# Recognition of a phage head closure protein by a minibinder

The target is a phage head closure protein from Lactiplantibacillus, or possibly one domain of it: MQLKANRLNKRAEFGEMVAGDEVNPNTGDSIDVFQASFSRYAGRYSRSFSQQVEVAGTTLEDTSVIVIRHTDKINDQMKVKFDGDLYSVVSISSDDSTAVSYDLVTVRKYVVTHG

The starting binder has 75 residues: SRRFTFEELKEFISRVDKKYDDAIRRFRSSVRATGEPISADAALAFMDRALREARKENPDFDDDEIFHDLMQFLQ

Co-folded model of the target and the binder:
Amino acid sequence: MQLKANRLNKRAEFGEMVAGDEVNPNTGDSIDVFQASFSRYAGRYSRSFSQQVEVAGTTLEDTSVIVIRHTDKINDQMKVKFDGDLYSVVSISSDDSTAVSYDLVTVRKYVVTHG
Amino acid sequence: SRRFTFEELKEFISRVDKKYDDAIRRFRSSVRATGEPISADAALAFMDRALREARKENPDFDDDEIFHDLMQFLQ
Repeated sequence: MQLKANRLNKRAEFGEMVAGDEVNPNTGDSIDVFQASFSRYAGRYSRSFSQQVEVAGTTLEDTSVIVIRHTDKINDQMKVKFDGDLYSVVSISSDDSTAVSYDLVTVRKYVVTHG
Repeated sequence: SRRFTFEELKEFISRVDKKYDDAIRRFRSSVRATGEPISADAALAFMDRALREARKENPDFDDDEIFHDLMQFLQ
């Protein structure tokens, strides 16, 4: 899929998991909640067929790619809330092949543990 | 395929928050230097460059809204 700025029409929130007020009644452990530190306009990158074949059977098979304009504020320790789902950042790749600079953020769905 | 003249882009420029003055000055200069109507993609590229240069002086500067505003103006 070709990267275009007009496809960045959703919001991605970047942040971390922090201890929430609720506790798991079975273990007594705090239930983590997502705390956003900033957000960016974002879109979903559609992998081509050949790209899908490249990740099949690898640890990246279950990942998705989120596109944002380039920023120095993100890192691979962050969580991302995007399009109603929570994700861990797996890797970040910058794409300078277009006139607008983009970051390709590879993410994997993150499940909050409730006990 | 639509192209935008410098005069059309000045309308957008006139609406921008003053906190973006450095980036807008750079953007205006880039557009003016072309001397001809430009595509939406070219305008967005000029804005991305202008914002990248402005961010060097303030790395925490959140510039995503002005870029999105330009994108919507060009639609």

The target site combines positive charge with small nonpolar surfaces. Strands supply Arg11, Arg40, Tyr41 and Arg69, a helix supplies Ala5 and Asn6, and loops add His70, Asp72, Lys73 and the stretch from Ala99 to Ser101. The binder faces this site with helices 3 and 4.

All structures here are computed, and every effect on binding is a prediction drawn from them. Each trial modifies the best design so far, called the incumbent, and its replacements are carried forward only where stated.

## Trial 1

L51Y+R52Q+M71Q is predicted to be a far worse binder. In the incumbent, Arg52 hydrogen bonds to target Ser101, Met71 rests against target Ala5 and Asn6, and Leu51 grazes target Arg69. The variant has no reliable placement on the target. A polar amide may be a poor substitute for methionine, although any of the replacements could be responsible.

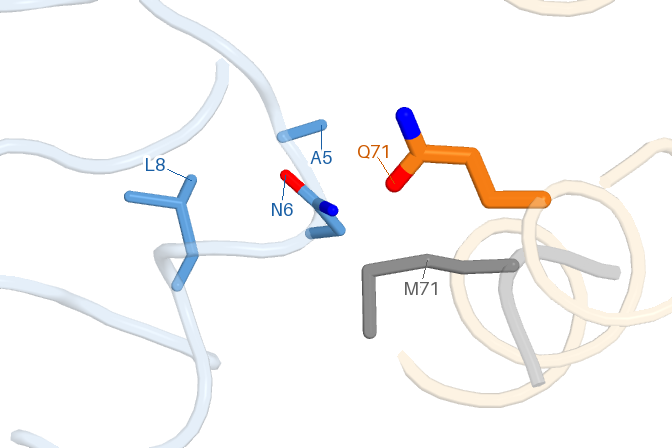
M71Q beside target Ala5, Asn6 and Leu8, with the old side chain gray, the new one orange and target residues blue. Only one of the repeated predictions is pictured each time, with dashes for its possible hydrogen bonds; the text counts only contacts that most of the models share.

## Trial 2

The predicted grip of the D48N+E65Q+Q75M variant loosens sharply, leaving its position uncertain. Binder Asp48, on helix 3, normally forms a salt bridge with target Arg69, lies against target Val100 and hydrogen bonds to the backbone of target Ser101. Asparagine keeps the shape but removes the charge, a plausible cost. The other replacements alter binder Glu65, which hydrogen bonds to target Tyr41, and the peripheral Gln75.

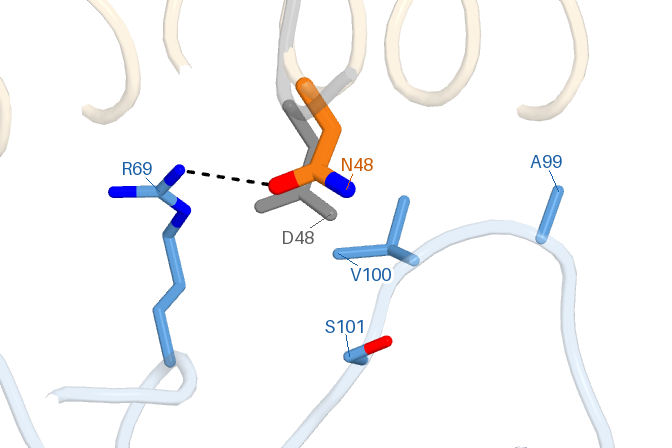
D48N with target Arg69, Ala99, Val100 and Ser101.

## Trial 3

With A45I+R52D+D64Y, the modelled complex seems much more loosely bound. The incumbent's Asp64, on helix 4, pairs with target Arg11, Arg40 and Arg69 and hydrogen bonds to the backbone of target Tyr41. A bulky, neutral tyrosine probably suits this basic cluster poorly. No dependable arrangement emerges, and the helix 3 replacements may contribute.

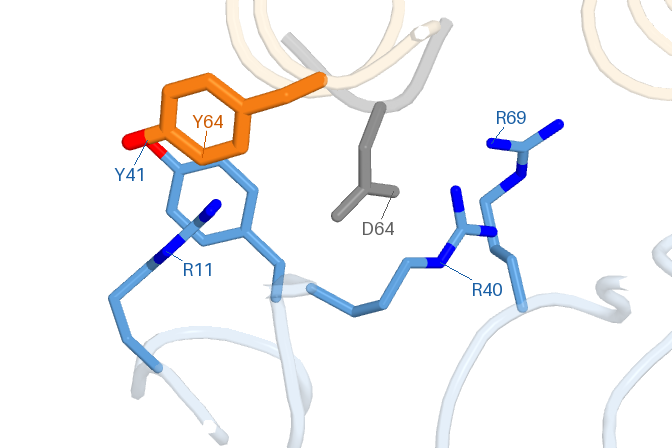
D64Y, superimposed on the earlier pose, with target Arg11, Arg40, Tyr41 and Arg69.

## Trial 4

D48E+L51Y+R55T is expected to bind far less well. All three positions face target Arg69 from helix 3. Glutamate preserves the charge of binder Asp48 but reaches farther, while tyrosine adds bulk nearby. Crowding is a possible explanation, though the variant's placement is too uncertain to show it.

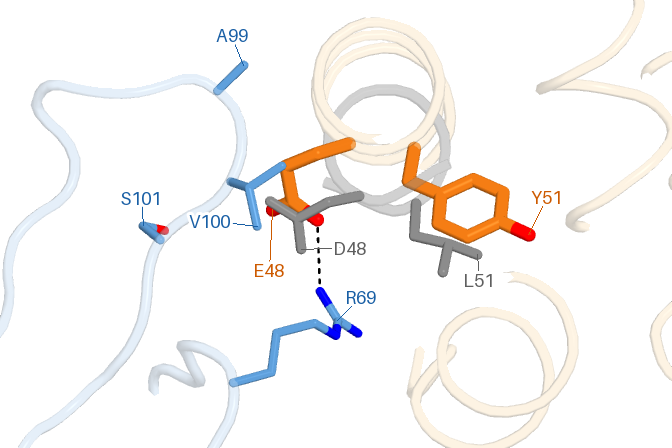
D48E+L51Y near target Arg69, Ala99, Val100 and Ser101.

## Trial 5

The computed grip of the F67G variant weakens greatly, and no clear binding mode remains. Binder Phe67, on helix 4, nestles against target Ala5, Arg69 and Val100. Glycine removes the entire ring and may also destabilize the helix. Because this replacement stands alone, the loss can be assigned to position 67.

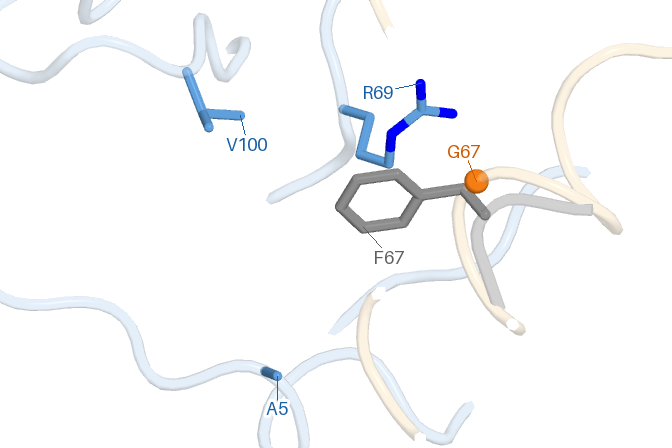
F67G facing target Ala5, Arg69 and Val100.

## Trial 6

With D48Y+H68F+M71Q, the predicted complex is far looser and poorly defined. The binder gives up the Asp48 charge that complements target Arg69. It also changes His68, which leans on target Tyr41, and Met71, which covers target Ala5 and Asn6. Both charge pairing and packing may suffer.

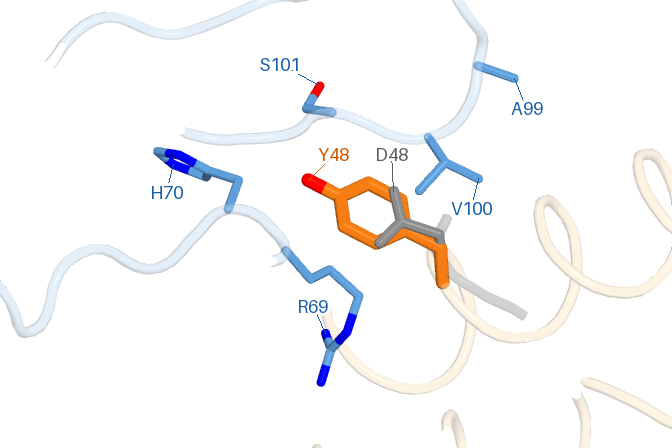
D48Y among target Arg69, His70, Ala99, Val100 and Ser101.

## Trial 7

A45G is predicted to be a better binder and becomes the incumbent. Binder Ala45, on helix 3, presses against target Ala99, whereas glycine only brushes target Ala99 and Val100. Farther along the helix, binder Arg55 leaves the like charge of target Arg69 and forms a salt bridge with target Asp72. Removing a methyl group may let the helix settle more comfortably against the target loop.

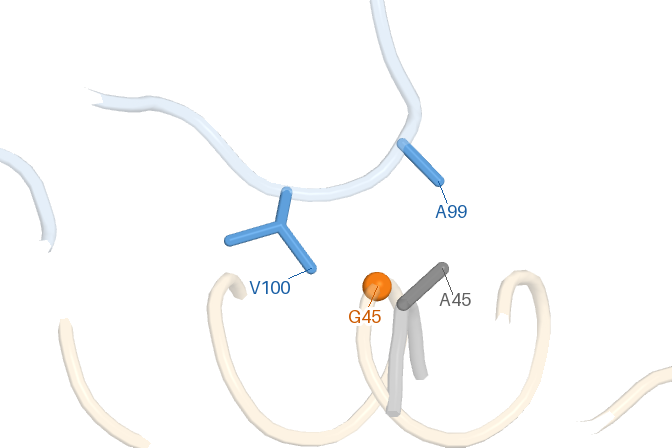
A45G opposite target Ala99 and Val100.

## Trial 8

The modelled grip of the L44R+D48T+R55W variant loosens severely, with no trustworthy docking. The replacements remove the charges that link binder Asp48 to target Arg69 and binder Arg55 to target Asp72. They also put a long cation where binder Leu44 skims target Ala5 and Val100, a nonpolar setting that probably disfavors it.

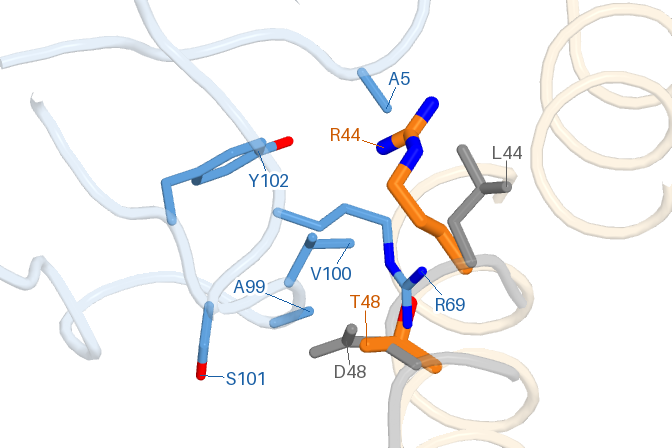
L44R+D48T, overlaid on the earlier pose, near target Ala5, Arg69, Val100 and Ser101.

## Trial 9

With D41M+D64P+F67N, the computed complex seems much more weakly held and has no settled geometry. The binder loses Asp41, which pairs with target Lys4, and Asp64, here paired with target Arg11 and Arg69, along with the Phe67 ring. Proline may additionally distort helix 4, so several causes are plausible.

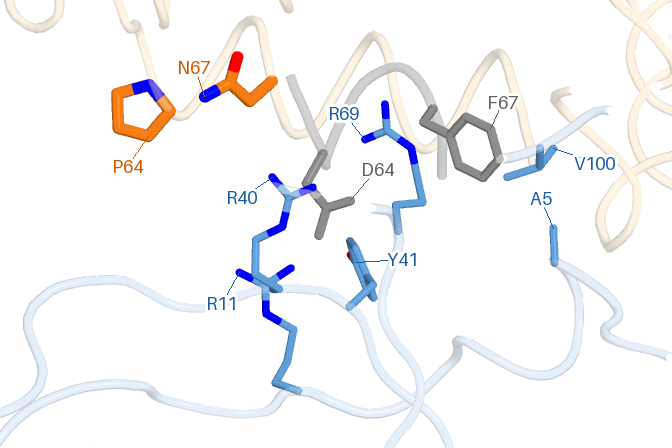
D64P+F67N, laid onto the earlier pose, with target Ala5, Arg11, Arg40, Tyr41, Arg69 and Val100.

## Trial 10

G45I+F67Q+Q75E is expected to be a far poorer binder. Isoleucine brings branched bulk to the position facing target Ala99, and glutamine replaces the binder's aromatic ring with a polar group. Either seems a likelier cause than the change at binder Gln75, which scarcely reaches target Asn6, but the new contacts cannot be established.

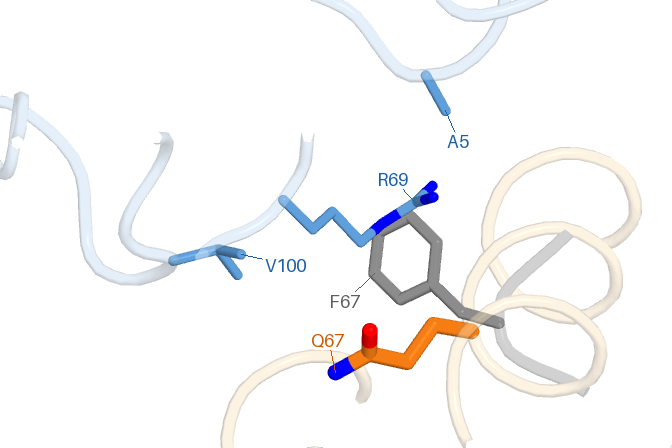
F67Q beside target Ala5, Arg69 and Val100.

## Trial 11

The predicted grip of the T34Q+E36G+D62P variant tightens, and all three replacements are carried forward. Binder position 34 lies in helix 2 and positions 36 and 62 in loops, and none makes lasting target contact before or after. Binder Arg55 even loses its bridge to target Asp72, and binder Glu65 its hydrogen bond to target Tyr41. The contacts do not explain the gain. Glycine and proline might favor useful loop conformations.

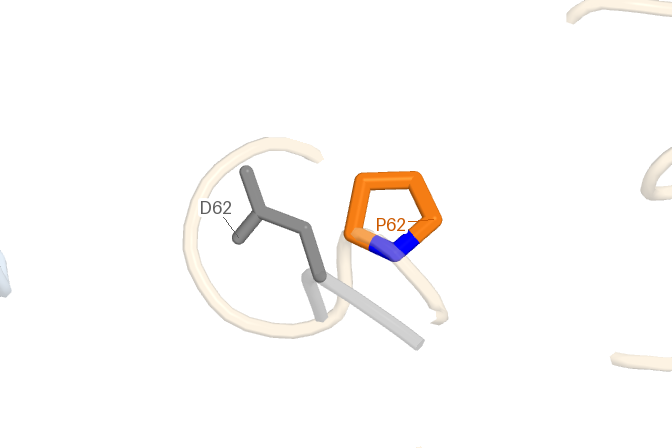
D62P, with no target residue near enough to be drawn.

## Trial 12

With H68F, the modelled complex seems far more loosely bound. The new ring on helix 4 keeps histidine's contact with target Tyr41 and also reaches target Asn9. However, binder Asp64 loses its salt bridges to target Arg40 and Arg69, and binder Arg55 exchanges one like-charged neighbor, target Lys73, for another, target Arg40. Phenylalanine may shift the helix at the expense of charge pairing.

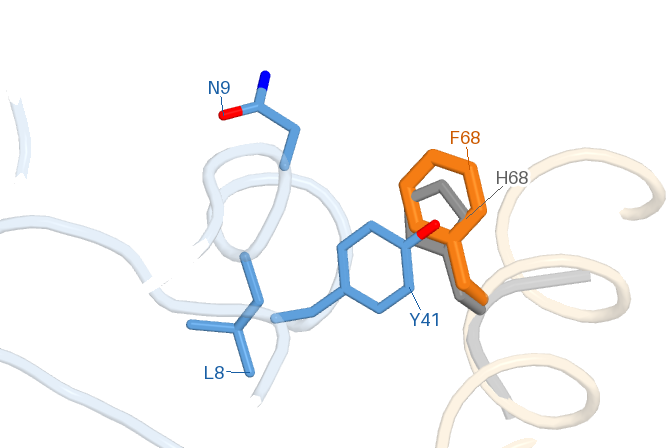
H68F with target Leu8, Asn9 and Tyr41.

## Trial 13

G45A is computed to be a much worse binder. The restored methyl group again meets target Ala99, while binder His68 and Met71 gain packing against target Asn9 and Leu8, respectively. Yet binder Asp64 loses its bridges to target Arg40 and Arg69. Together with trial 7, this suggests that even a small side chain here changes how the binder sits.

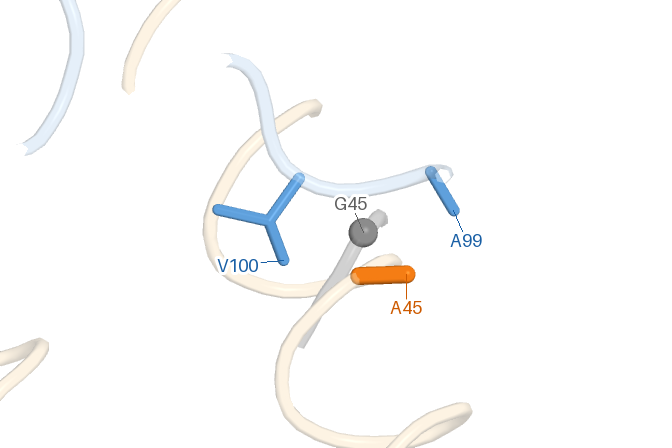
G45A next to target Ala99 and Val100.

## Trial 14

The expected grip of the G45T+F67A+H68W variant slackens drastically, and its orientation is unresolved. The binder gains bulk opposite target Ala99 and Tyr41 while losing the ring that meets target Ala5 and Val100. Each position has already proved sensitive alone, so all may contribute.

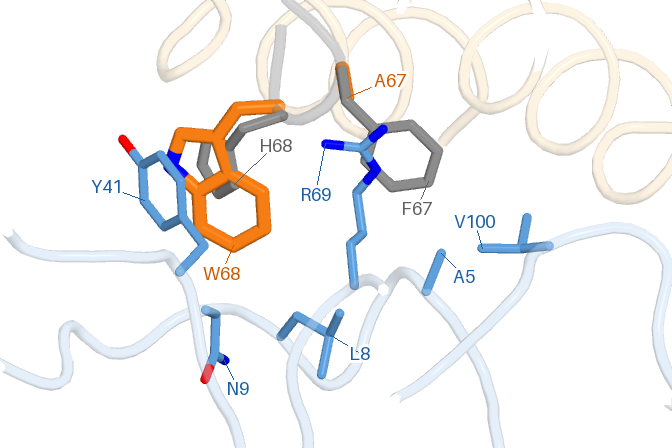
F67A+H68W, superimposed on the earlier pose, near target Ala5, Asn9, Tyr41, Arg69 and Val100.

## Trial 15

With D64M+F67W+M71I, the predicted complex is much looser, with no convincing fit. On binder helix 4, methionine offers no charge to the target's arginines, tryptophan needs more room than phenylalanine, and isoleucine is less adaptable than the methionine beside target Ala5. Nonpolar bulk apparently cannot substitute for the original combination of charge and shape.

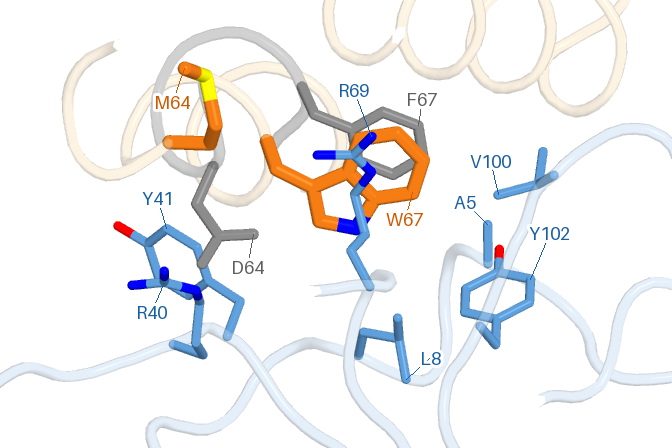
D64M+F67W among target Ala5, Arg40, Tyr41, Arg69 and Val100.

## Trial 16

L51M is predicted to bind far more weakly. Binder Leu51, on helix 3, hardly meets target Arg69, whereas methionine lies against it. Binder His68 and Met71 also gain contacts around target Leu8 and Asn9. Meanwhile, binder Asp64 loses its bridge to target Arg69, and binder Phe67 parts from target Ala5. The longer side chain probably disrupts interactions worth more than those it adds.

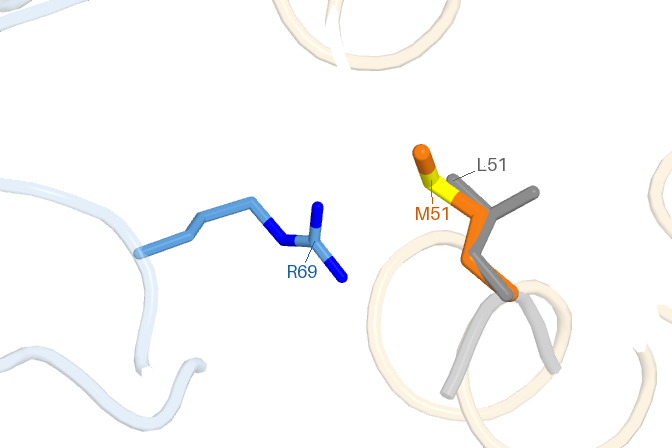
L51M alongside target Arg69.

## Trial 17

The modelled grip of the A42E+R52Q+R55A variant tightens, making it the incumbent. Binder Arg52, by now only glancing off target Arg69 and Ser101, becomes a glutamine that hydrogen bonds to the backbone of target His70. Binder Arg55, which lies against the similarly charged target Lys73, becomes an alanine without persistent contact. Binder position 42 has no steady partner in either form. The new bond and a less positive helix 3 may both help, but their effects are not separated.

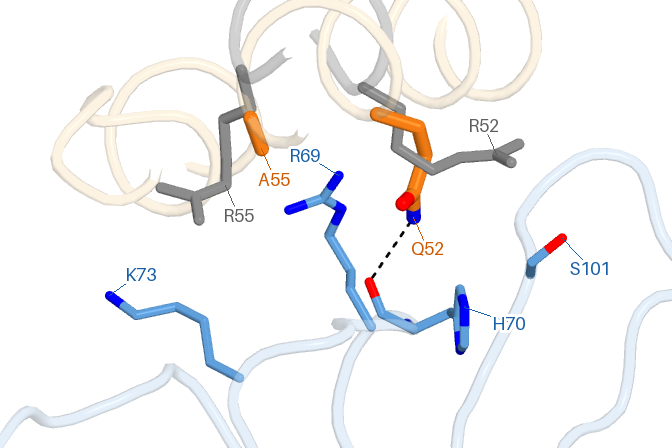
R52Q+R55A with target Arg69, His70, Lys73 and Ser101.

## Trial 18

With Q52N+P59R+D64S, the computed complex seems far more loosely bound. Binder Asn52 hydrogen bonds to target Arg69 instead of His70, and the backbone of binder loop residue Arg59 bonds to target Lys73. Binder Ser64 hydrogen bonds to target Arg11 and touches target Arg40, but cannot form aspartate's salt bridges. Neutral hydrogen bonds, and added packing by binder Leu51 and His68, probably fail to repay the lost charge, although D64S is not tested alone.

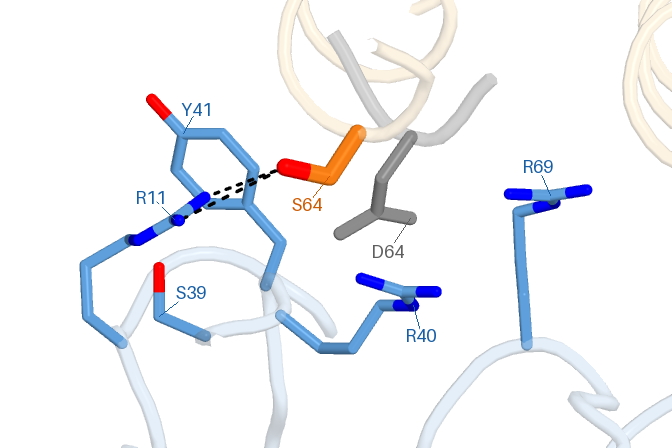
D64S with target Arg11, Ser39, Arg40, Tyr41 and Arg69.

## Trial 19

D63Y+E65Y+F67Y is expected to be a far worse binder and cannot be placed with assurance. Helix 4 loses Asp63, which pairs with target Arg40 and Arg69, and Glu65, which lightly touches target Arg11. It also gains a hydroxyl on the ring facing target Ala5 and Val100. Lost charge and crowding are both reasonable explanations.

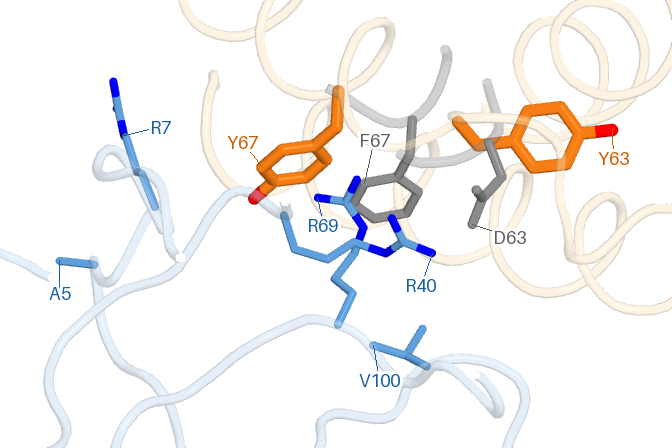
D63Y+F67Y near target Ala5, Arg7, Arg40, Arg69 and Val100.

## The resulting design

The best design is the incumbent from trial 17: SRRFTFEELKEFISRVDKKYDDAIRRFRSSVRAQGGPISADEALGFMDRALQEAAKENPDFPDDEIFHDLMQFLQ

It carries T34Q+E36G+A42E+A45G+R52Q+R55A+D62P and is predicted to bind far better than the starting design, through a confidently modelled interface.

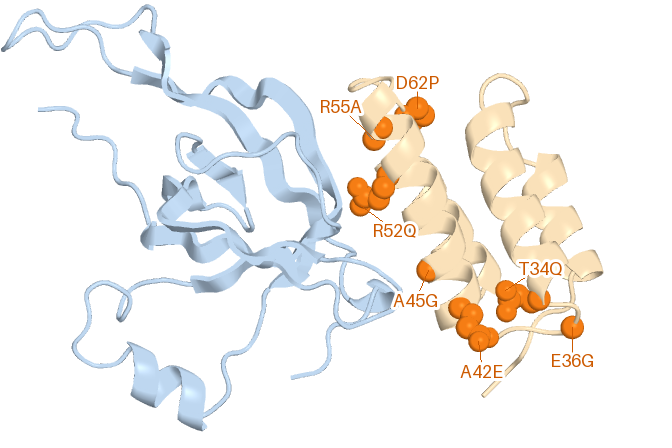
The whole final complex, with the target pale blue, the binder pale orange and side chains that differ from the start as orange spheres.

## What the target asks of a binder

The predictions favor carboxylates facing the target's arginines: binder Asp48 against target Arg69, binder Asp63 against target Arg40 and Arg69, and binder Asp64 against both of these and target Arg11. Beside them, the preferred packing places binder Phe67 on target Ala5, Arg69 and Val100, binder His68 on target Tyr41, and the binder's flexible Met71 on target Ala5 and Asn6. Single replacements support Phe67 and His68, while the case for the aspartates and Met71 rests on contacts and combined replacements.

On binder helix 3, the predictions prefer glycine at 45 and leucine over methionine at 51. They also favor, as a group, glutamate at 42, a hydrogen-bonding glutamine at 52 and a small, neutral alanine at 55. They argue against removing the interface aspartates, stripping away the Phe67 ring or adding bulk merely to gain contact. G45A, L51M and H68F each add packing, yet each breaks the bridge from binder Asp64 to target Arg69 and greatly weakens predicted binding.